Target, the four-domain proteases inhibitor from scallops (Pectinidae): MNISLAALVILSCYLQINQVQSQYGSCYGGQPVCGINGRTYRNECVARRRGITIACRRRCPCRSDCICTAEYQPVCGGNGQTYSNSCMARCAGTTIACRRRCPCRSDCICTEEYQPVCGENGQTYSNSCKARCAGVRVQCPWRCPCFVIGK

Starting minibinder: GLSRKELEMLAENNIIKIRLLILLLIEFDKMKREVERKIREAKRKGASKEKIEKLERDKEMIEMMMKSTRKMLRYDIEDLMDTLEELQ

The two are predicted to dock like this:
């Protein structure tokens, strides 16, 4: 079977561009990853472009072999989610913010001063105190989304 | 992470790649239609079963290349969408 010259030229150009793009990491085609925010991303490059730290190089949860008891000893993850026990939180790929249901400080008193921050859960909080009260670590000191460019 | 300039270059290259894949699908469609024409002519002229079967295999090969091209197109479109979302 004869492939047309036009098709060969087109394919050659396509392959050359793909080779150049591989210099920016594995953005094309790569394996799914789990961010520390508990979301699965198509590949590591997508997660990095959104400023998300990688928890593991697989789909969430980070441990597919996680077998947890049904014991109820709730914890609040660093992503602002309550888990039934610390094993479940670690299986979801998050750190332990405190050993209670979210929020970690149920009686938090914060000012109403507006100095927005972006939490690691992708939510904007009106100030850092409110993010901490929700049990969420601050990812950047401005509204979501967080960028690696300019502060 | 990638700089804004690097993200813009990635998006531009993805747009070029998408146009190339669309052009490639058009060329494969032209090749497929030519093989289909040859199959119809071979049947009308009473060509051997072996000759007709070879032409049918050529058509199936082209269809397989088109499927692969559509898969690559889907991936590149998704990457462009992700890149544009990050740029906003």
């Amino acid at each position: 079977m004869n492939i047309s010259l036009a098709a060969l030229v087109i394919l050659s150009c396509y392959l050359q561009i793909n080779q150049v793009q591989s210099q920016y990491g594995s953005c094309y085609g790569g394996q799914p990853v789990c961010g520390i925010n508990g979301r699965t991303y198509r590949n590591e490059c997508v997660a990095r472009r959104r400023g998300i730290t990688i928890a593991c190089r697989r789909r969430c949860p980070c441990r597919s072999d996680c077998i947890c008891t049904a014991e109820y000893q709730p914890v609040c993850g660093g992503n602002g989610q309550t888990y039934s026990n610390s094993c479940m939180a670690r299986c979801a790929g998050t750190t332990i913010a405190c050993r209670r249901r979210c929020p970690c400080r149920s009686d938090c008193i914060c000012t109403e001063e507006y100095q927005p921050v972006c939490g690691e859960n992708g939510q904007t909080y009106s100030n850092s105190c409110k993010a901490r009260c929700a049990g969420v670590r601050v990812q950047c000191p401005w509204r979501c989304p967080c960028f690696v460019i300019g502060k | 992470g990638l700089s804004r300039k690097e993200l813009e270059m990635l998006a531009e290259n993805n747009i070029i790649k998408i146009r190339l894949l669309i052009l490639l699908l058009i060329e494969f469609d032209k090749m497929k239609r030519e093989v289909e024409r040859k199959i119809r002519e071979a049947k009308r002229k009473g060509a051997s079963k072996e000759k007709i079967e070879k032409l049918e295999r050529d058509k199936e090969m082209i269809e397989m290349m088109m499927k692969s091209t559509r898969k690559m197109l889907r991936y590149d479109i998704e990457d462009l969408m992700d890149t544009l979302e990050e740029l906003q």

The site comprised the target's N-terminal helix, the loop following it and a nearby group of arginines. The binder, which carried every substitution, faced it with two helices. All structures and binding effects here were computed, not measured.

## Round 1

With p.Leu20Glu and p.Phe28Val, predicted binding was far weaker, and no reliable complex emerged. Binder Leu20 had rested against target Ile10, Cys13 and Tyr14, while binder Phe28 only grazed target Ala7. Burying a charge in that nonpolar patch was the likelier problem, though neither substitution was tested alone.

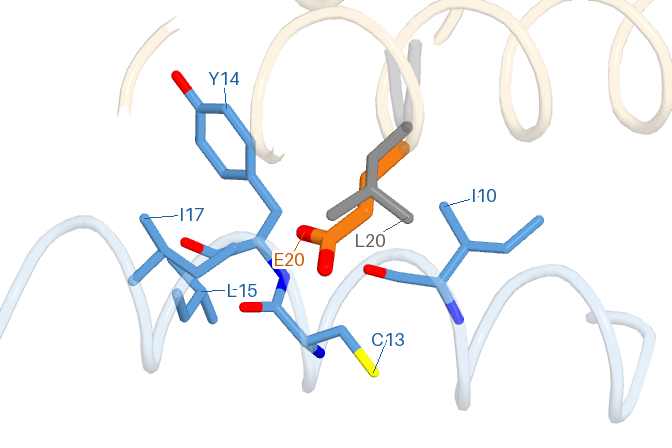
p.Leu20Glu overlaid on the earlier pose near target Ile10, Cys13 and Tyr14, with the old side chain gray, the new orange and target residues blue. Throughout, dashed lines are the polar contacts of just the one model drawn; the text goes by what most predictions agree on, which may be fewer bonds.

## Round 2

p.Glu6Met and p.Glu78Trp left predicted affinity essentially unchanged. Binder Met6 gained packing on target Tyr24, while binder Trp78 still touched target Arg42 but could not form a salt bridge. Binder Asp79 switched its bridge from target Arg49 to Arg42, perhaps compensating.

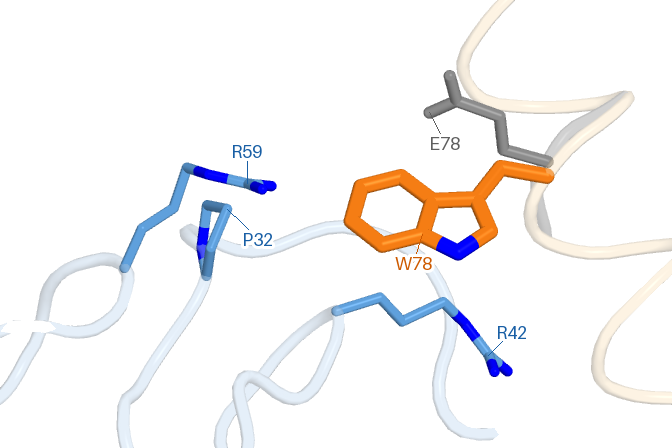
p.Glu78Trp with target Pro32, Arg42 and Arg59.

## Round 3

Predicted binding held level after p.Arg4Phe and p.Asp82Ile. Binder position 4 had no stable contact either way. Position 82 gave up its salt bridge to target Arg42 and merely brushed Val46 and Arg50, suggesting that this bridge was dispensable.

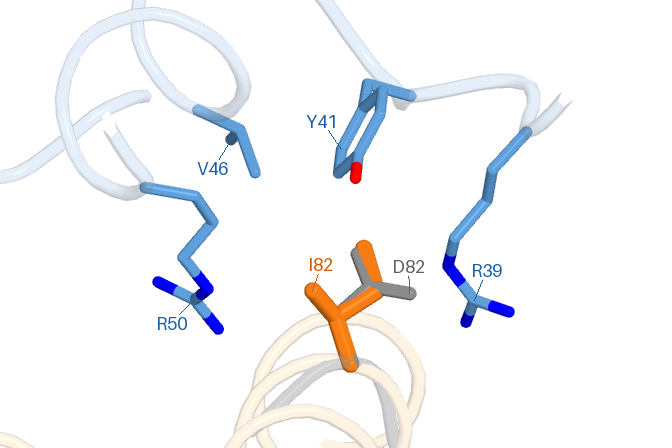
p.Asp82Ile near target Val46 and Arg50, with the old binder overlaid on the new pose.

## Round 4

The variant with p.Lys17Arg and p.Leu20Ser was predicted to bind far more weakly and could not be confidently placed. Binder Lys17 had lain along target Tyr14 and Ile17, hydrogen bonding to Asn18 and Gln21. Arginine's bulkier tip may have fitted poorly, and serine probably left the nonpolar patch uncovered.

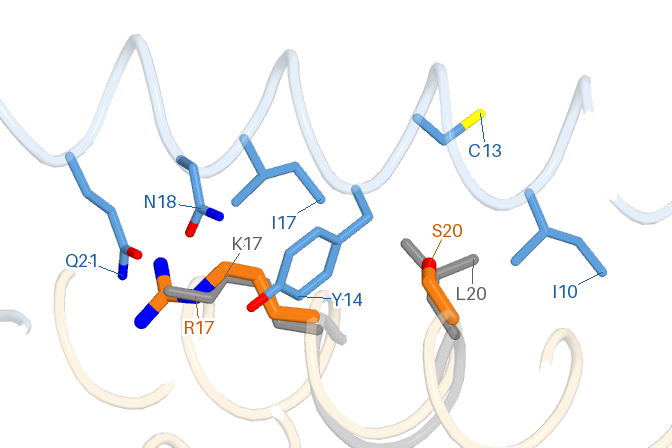
p.Lys17Arg and p.Leu20Ser overlaid on the earlier pose near target Ile10, Tyr14, Asn18 and Gln21.

## Round 5

p.Leu10Gln, p.Lys17Gln and p.Glu78Tyr lowered predicted affinity, leaving no dependable pose. An aromatic at binder position 78 had been tolerated, and binder Leu10 had only skimmed target Gln21 and Arg49. That cast suspicion, without proof, on losing the long, charged lysine.

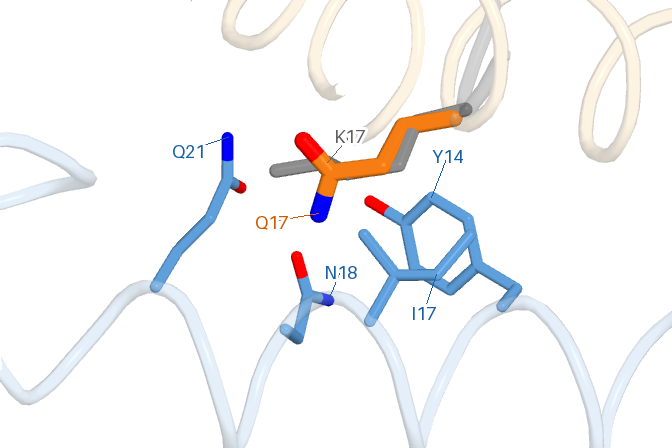
p.Lys17Gln overlaid on the earlier pose near target Tyr14, Ile17, Asn18 and Gln21.

## Round 6

p.Met9Ser with p.Phe28Ile made no appreciable difference to predicted binding. Neither new side chain held a steady contact, and little had been at stake beyond binder Phe28's faint touch on target Ala7. The starting design remained the current lead.

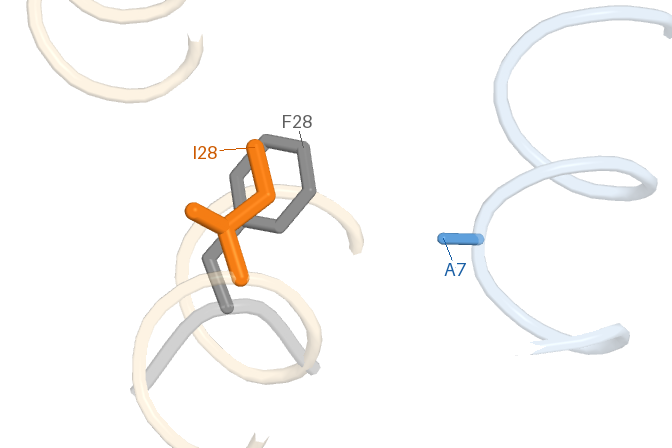
p.Phe28Ile beside target Ala7.

## Round 7

After the charge reversals p.Glu6Lys and p.Glu86Lys, predicted affinity was about the same. The binder lysines packed on target Tyr24 and Arg50, respectively. Binder Asp82 gained a salt bridge to Arg50, but binder Tyr75 left target Tyr28, so gains and losses may have cancelled.

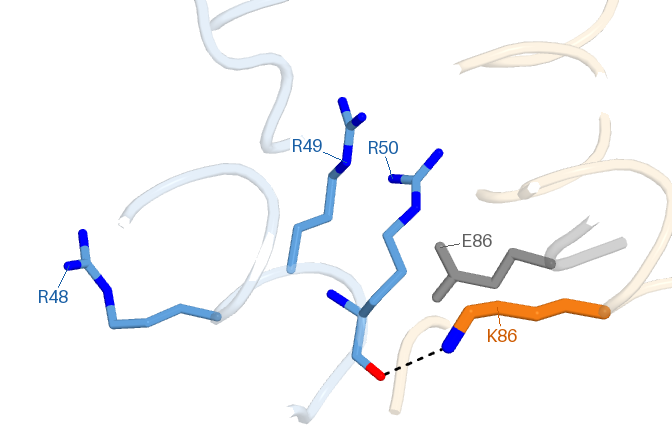
p.Glu86Lys with target Arg48, Arg49 and Arg50.

## Round 8

p.Asn13Leu and p.Asp79Glu gave stronger predicted binding, and the variant became the current lead. Binder Leu13 kept contact with target Ile17 and added Gln21. Binder Glu79, one methylene longer than aspartate, bridged both target Arg42 and Arg49 instead of Arg49 alone. Better nonpolar cover and longer reach could both have helped.

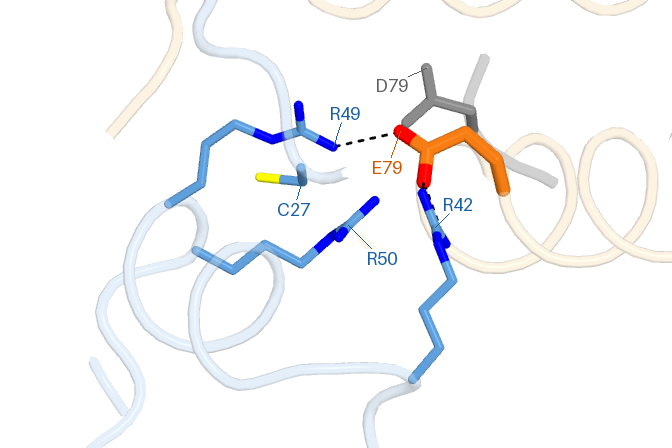
p.Asp79Glu with target Cys27, Arg42, Arg49 and Arg50.

## Round 9

Adding p.Leu2Pro and p.Asn14Ser raised predicted affinity, and both were kept. As before, binder position 2 packed on target Arg49 and position 14 hydrogen bonded to target Gln21. Binder Leu10 and Leu13 gained contacts with target Ser26 and Val20, respectively, hinting that the first helix had settled closer.

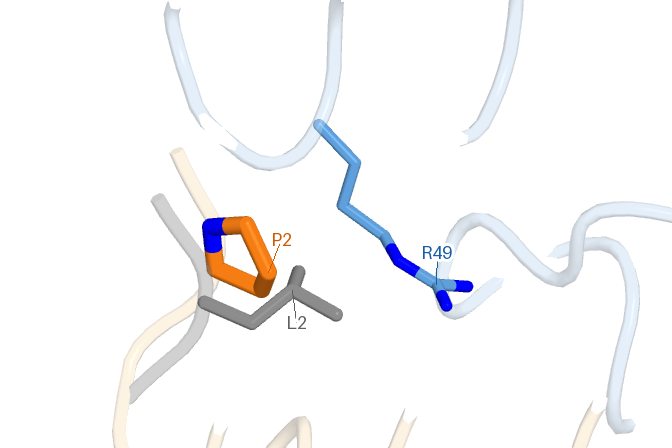
p.Leu2Pro beside target Arg49.

## Round 10

With p.Leu10Ile and p.Glu78Asp, the binder was predicted to bind more tightly and became the current lead. Like leucine, binder Ile10 packed on target Gln21, Tyr24, Gly25 and Ser26, with a backbone hydrogen bond to Gln21. Binder position 78 stayed against target Arg42. These unchanged contacts did not explain the gain, although binder Glu85 newly reached target Arg50.

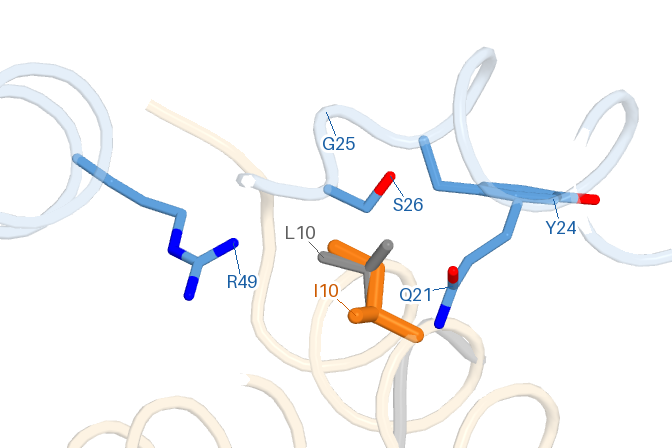
p.Leu10Ile near target Gln21, Tyr24, Gly25 and Ser26, with the old binder overlaid on the new pose.

## Round 11

For p.Ile10Gln with p.Met61Ile, predicted affinity was much lower. Binder Gln10 added a hydrogen bond to target Gln21 but lost packing on that residue, Gly25 and Ser26. Binder position 61 still touched target Met1. The polar contact apparently could not replace a snug nonpolar fit.

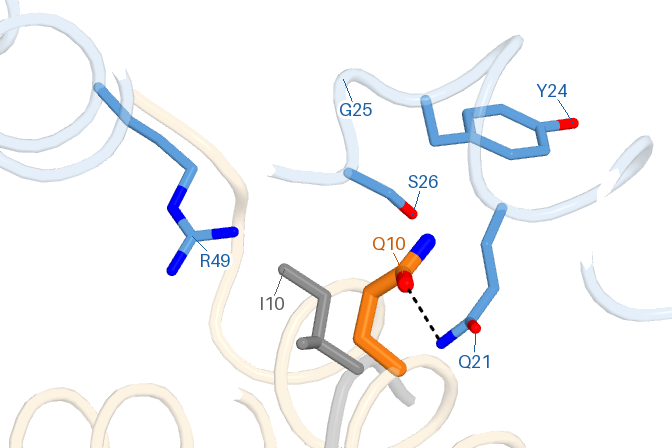
p.Ile10Gln with target Gln21, Tyr24, Gly25 and Ser26.

## Round 12

p.Glu6Ala, p.Tyr75Glu and p.Thr83Ile together strengthened predicted binding, and all were carried forward. Binder Ala6 stayed on target Tyr24, and binder Ile83 packed on target Arg49, which threonine had scarcely reached. Binder Glu75 kept target Tyr28 but lost Gly29. Removing the binder's ring may have freed Tyr28, which now hydrogen bonded to binder Lys17 and Asp76 and packed against Glu79.

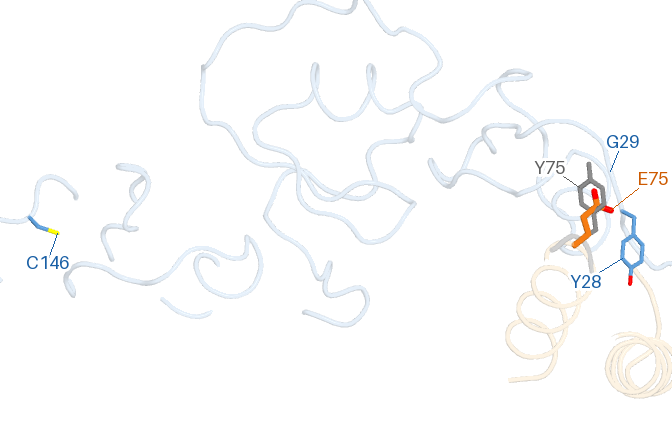
p.Tyr75Glu with target Tyr28 and Gly29.

## Round 13

Predicted binding was weaker with p.Leu13Met, p.Ser14Asn and p.Asp78Glu. Binder Met13 lost leucine's contact with target Val20, while binder position 78 remained on target Arg42. Binder Asn14 added a hydrogen bond to target Tyr28, but this seemingly did not offset looser packing along the first helix.

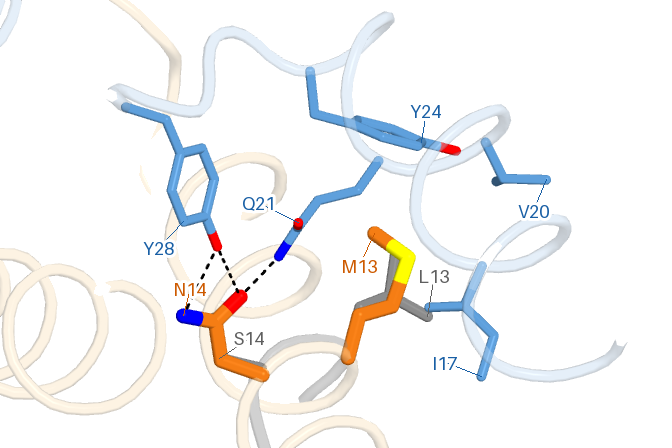
p.Leu13Met and p.Ser14Asn with target Ile17, Val20, Gln21, Tyr24 and Tyr28.

## Round 14

p.Pro2Leu and p.Glu79Tyr sharply reduced predicted affinity. Binder Glu79 had bridged target Arg42 and Arg49 and hydrogen bonded to the Cys27 backbone. Tyrosine kept the loop packing and bonded to target Ser26, but lost those interactions, plausibly the main cost. Binder Leu2 also left target Arg49, and binder Ile10 lost much of its packing.

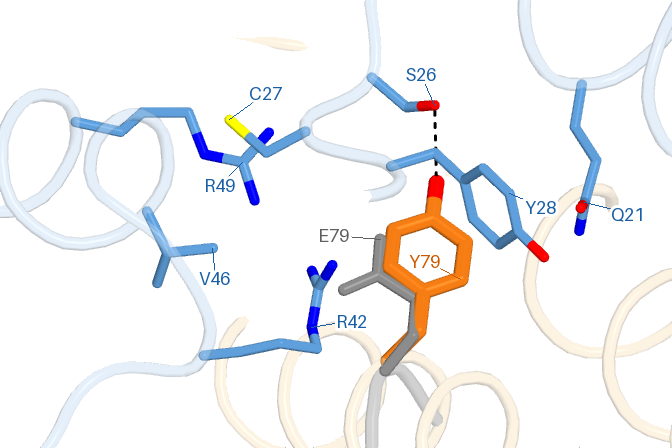
p.Glu79Tyr with target Ser26, Cys27, Tyr28, Arg42 and Arg49.

## Round 15

The p.Lys54Glu and p.Glu79Asp variant was predicted to bind much more weakly. Binder Lys54 had only grazed target Met1, and glutamate made no lasting contact. Binder Asp79 retained both arginine bridges but no longer reached target Ser26, Cys27 or Tyr28. Charge alone therefore seemed insufficient without glutamate's length.

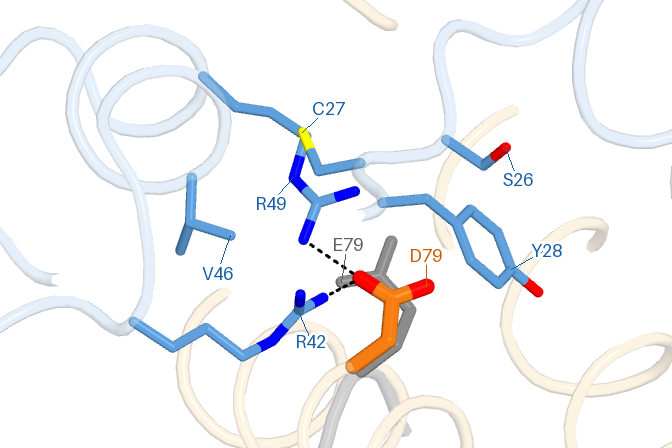
p.Glu79Asp with target Ser26, Cys27, Tyr28, Arg42 and Arg49.

## Round 16

Predicted affinity fell with p.Asp82Glu and p.Glu85Arg. Binder position 82 moved its salt bridge from target Arg42 to Arg50. Position 85 lost its bridges to target Arg39 and Arg50, and placing a positive charge among these arginines was probably unfavorable.

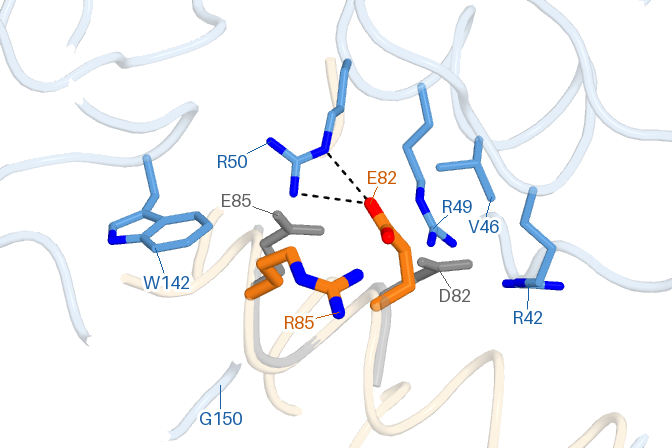
p.Asp82Glu and p.Glu85Arg near target Arg42, Val46 and Arg50, with the old binder overlaid on the new pose.

## Round 17

p.Lys17Gln combined with p.Asp76Gln weakened predicted binding. Binder Gln17 kept a hydrogen bond to target Gln21 and gained one to the Tyr14 backbone, but lost those to Asn18 and Tyr28. Binder Gln76 still bonded to both tyrosines and added Gln21. The neutral amides may have made a poorer network than the charged pair, and binder Ile10 also slipped from target Gln21.

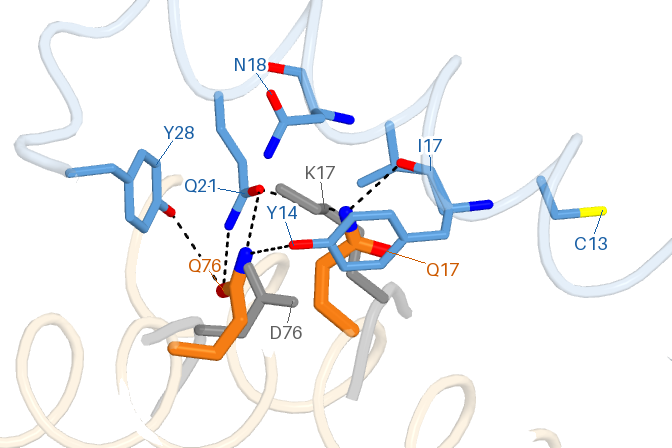
p.Lys17Gln and p.Asp76Gln with target Tyr14, Asn18, Gln21 and Tyr28.

## Round 18

With p.Ala6Ile and p.Leu20Ile, predicted affinity was lower. Binder position 6 kept target Tyr24, and position 20 kept target Ile10, Cys13 and Tyr14. However, binder Leu13 and Ile16 lost target Val20 and Ile17, respectively, so branching close to the backbone may have nudged the helix out of place.

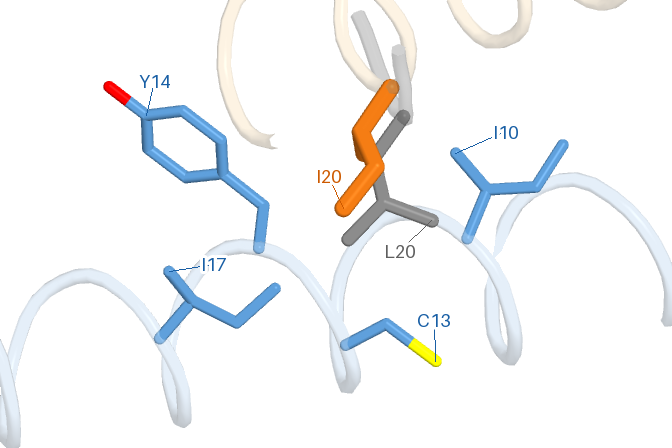
p.Leu20Ile with target Ile10, Cys13, Tyr14 and Ile17.

## Round 19

p.Leu13Asn and p.Asp76Lys made predicted binding far weaker, with no trustworthy pose. Binder Leu13 had covered target Ile17, Val20, Gln21 and Tyr24, and binder Asp76 had hydrogen bonded to target Tyr14 and Tyr28. Asparagine probably sacrificed packing, while lysine could have disrupted the tyrosine network.

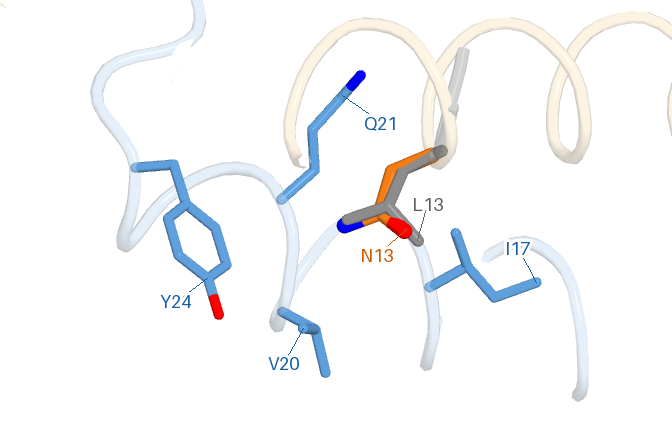
p.Leu13Asn overlaid on the earlier pose near target Ile17, Val20, Gln21 and Tyr24.

## Final design

The best design came from round 12: GPSRKALEMIAELSIIKIRLLILLLIEFDKMKREVERKIREAKRKGASKEKIEKLERDKEMIEMMMKSTRKMLREDIDELMDILEELQ

It carried p.Leu2Pro, p.Glu6Ala, p.Leu10Ile, p.Asn13Leu, p.Asn14Ser, p.Tyr75Glu, p.Glu78Asp, p.Asp79Glu and p.Thr83Ile. Its interface was confidently modelled, and it was predicted to bind far more tightly than the start.

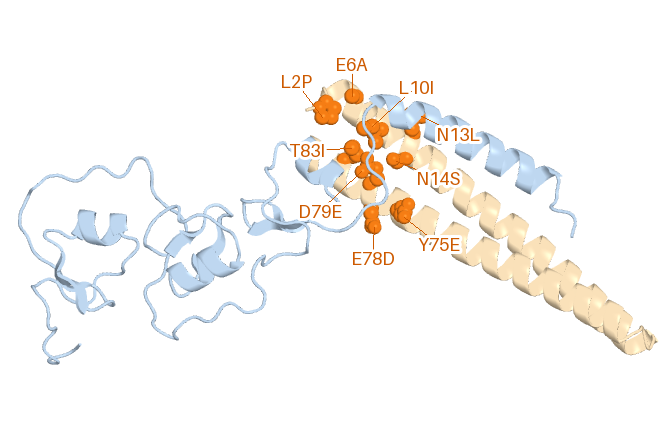
The final complex, with the target pale blue, the binder pale orange and side chains differing from the start as orange spheres.

Although substitutions were only tested in groups, the predictions favored a consistent pattern. Along the target's N-terminal helix and adjoining loop, they favored aliphatic binder residues: Ile10 against target Gln21 and Tyr24 to Ser26, Leu13 against target Ile17 and Val20, and Leu20 against target Ile10, Cys13 and Tyr14. Binder Lys17 and Asp76 supplied hydrogen bonds around target Tyr14, Asn18, Gln21 and Tyr28. Facing the target's arginines, the predictions favored acids, especially binder Glu79, long enough to reach the loop while bridging Arg42 and Arg49, and probably Glu85.

They argued against polar residues at binder positions 10, 13 and 20, replacing Lys17 or Asp76, shortening or neutralizing Glu79, and a positive charge at 85. Extra hydrogen bonds did not appear to repay lost packing.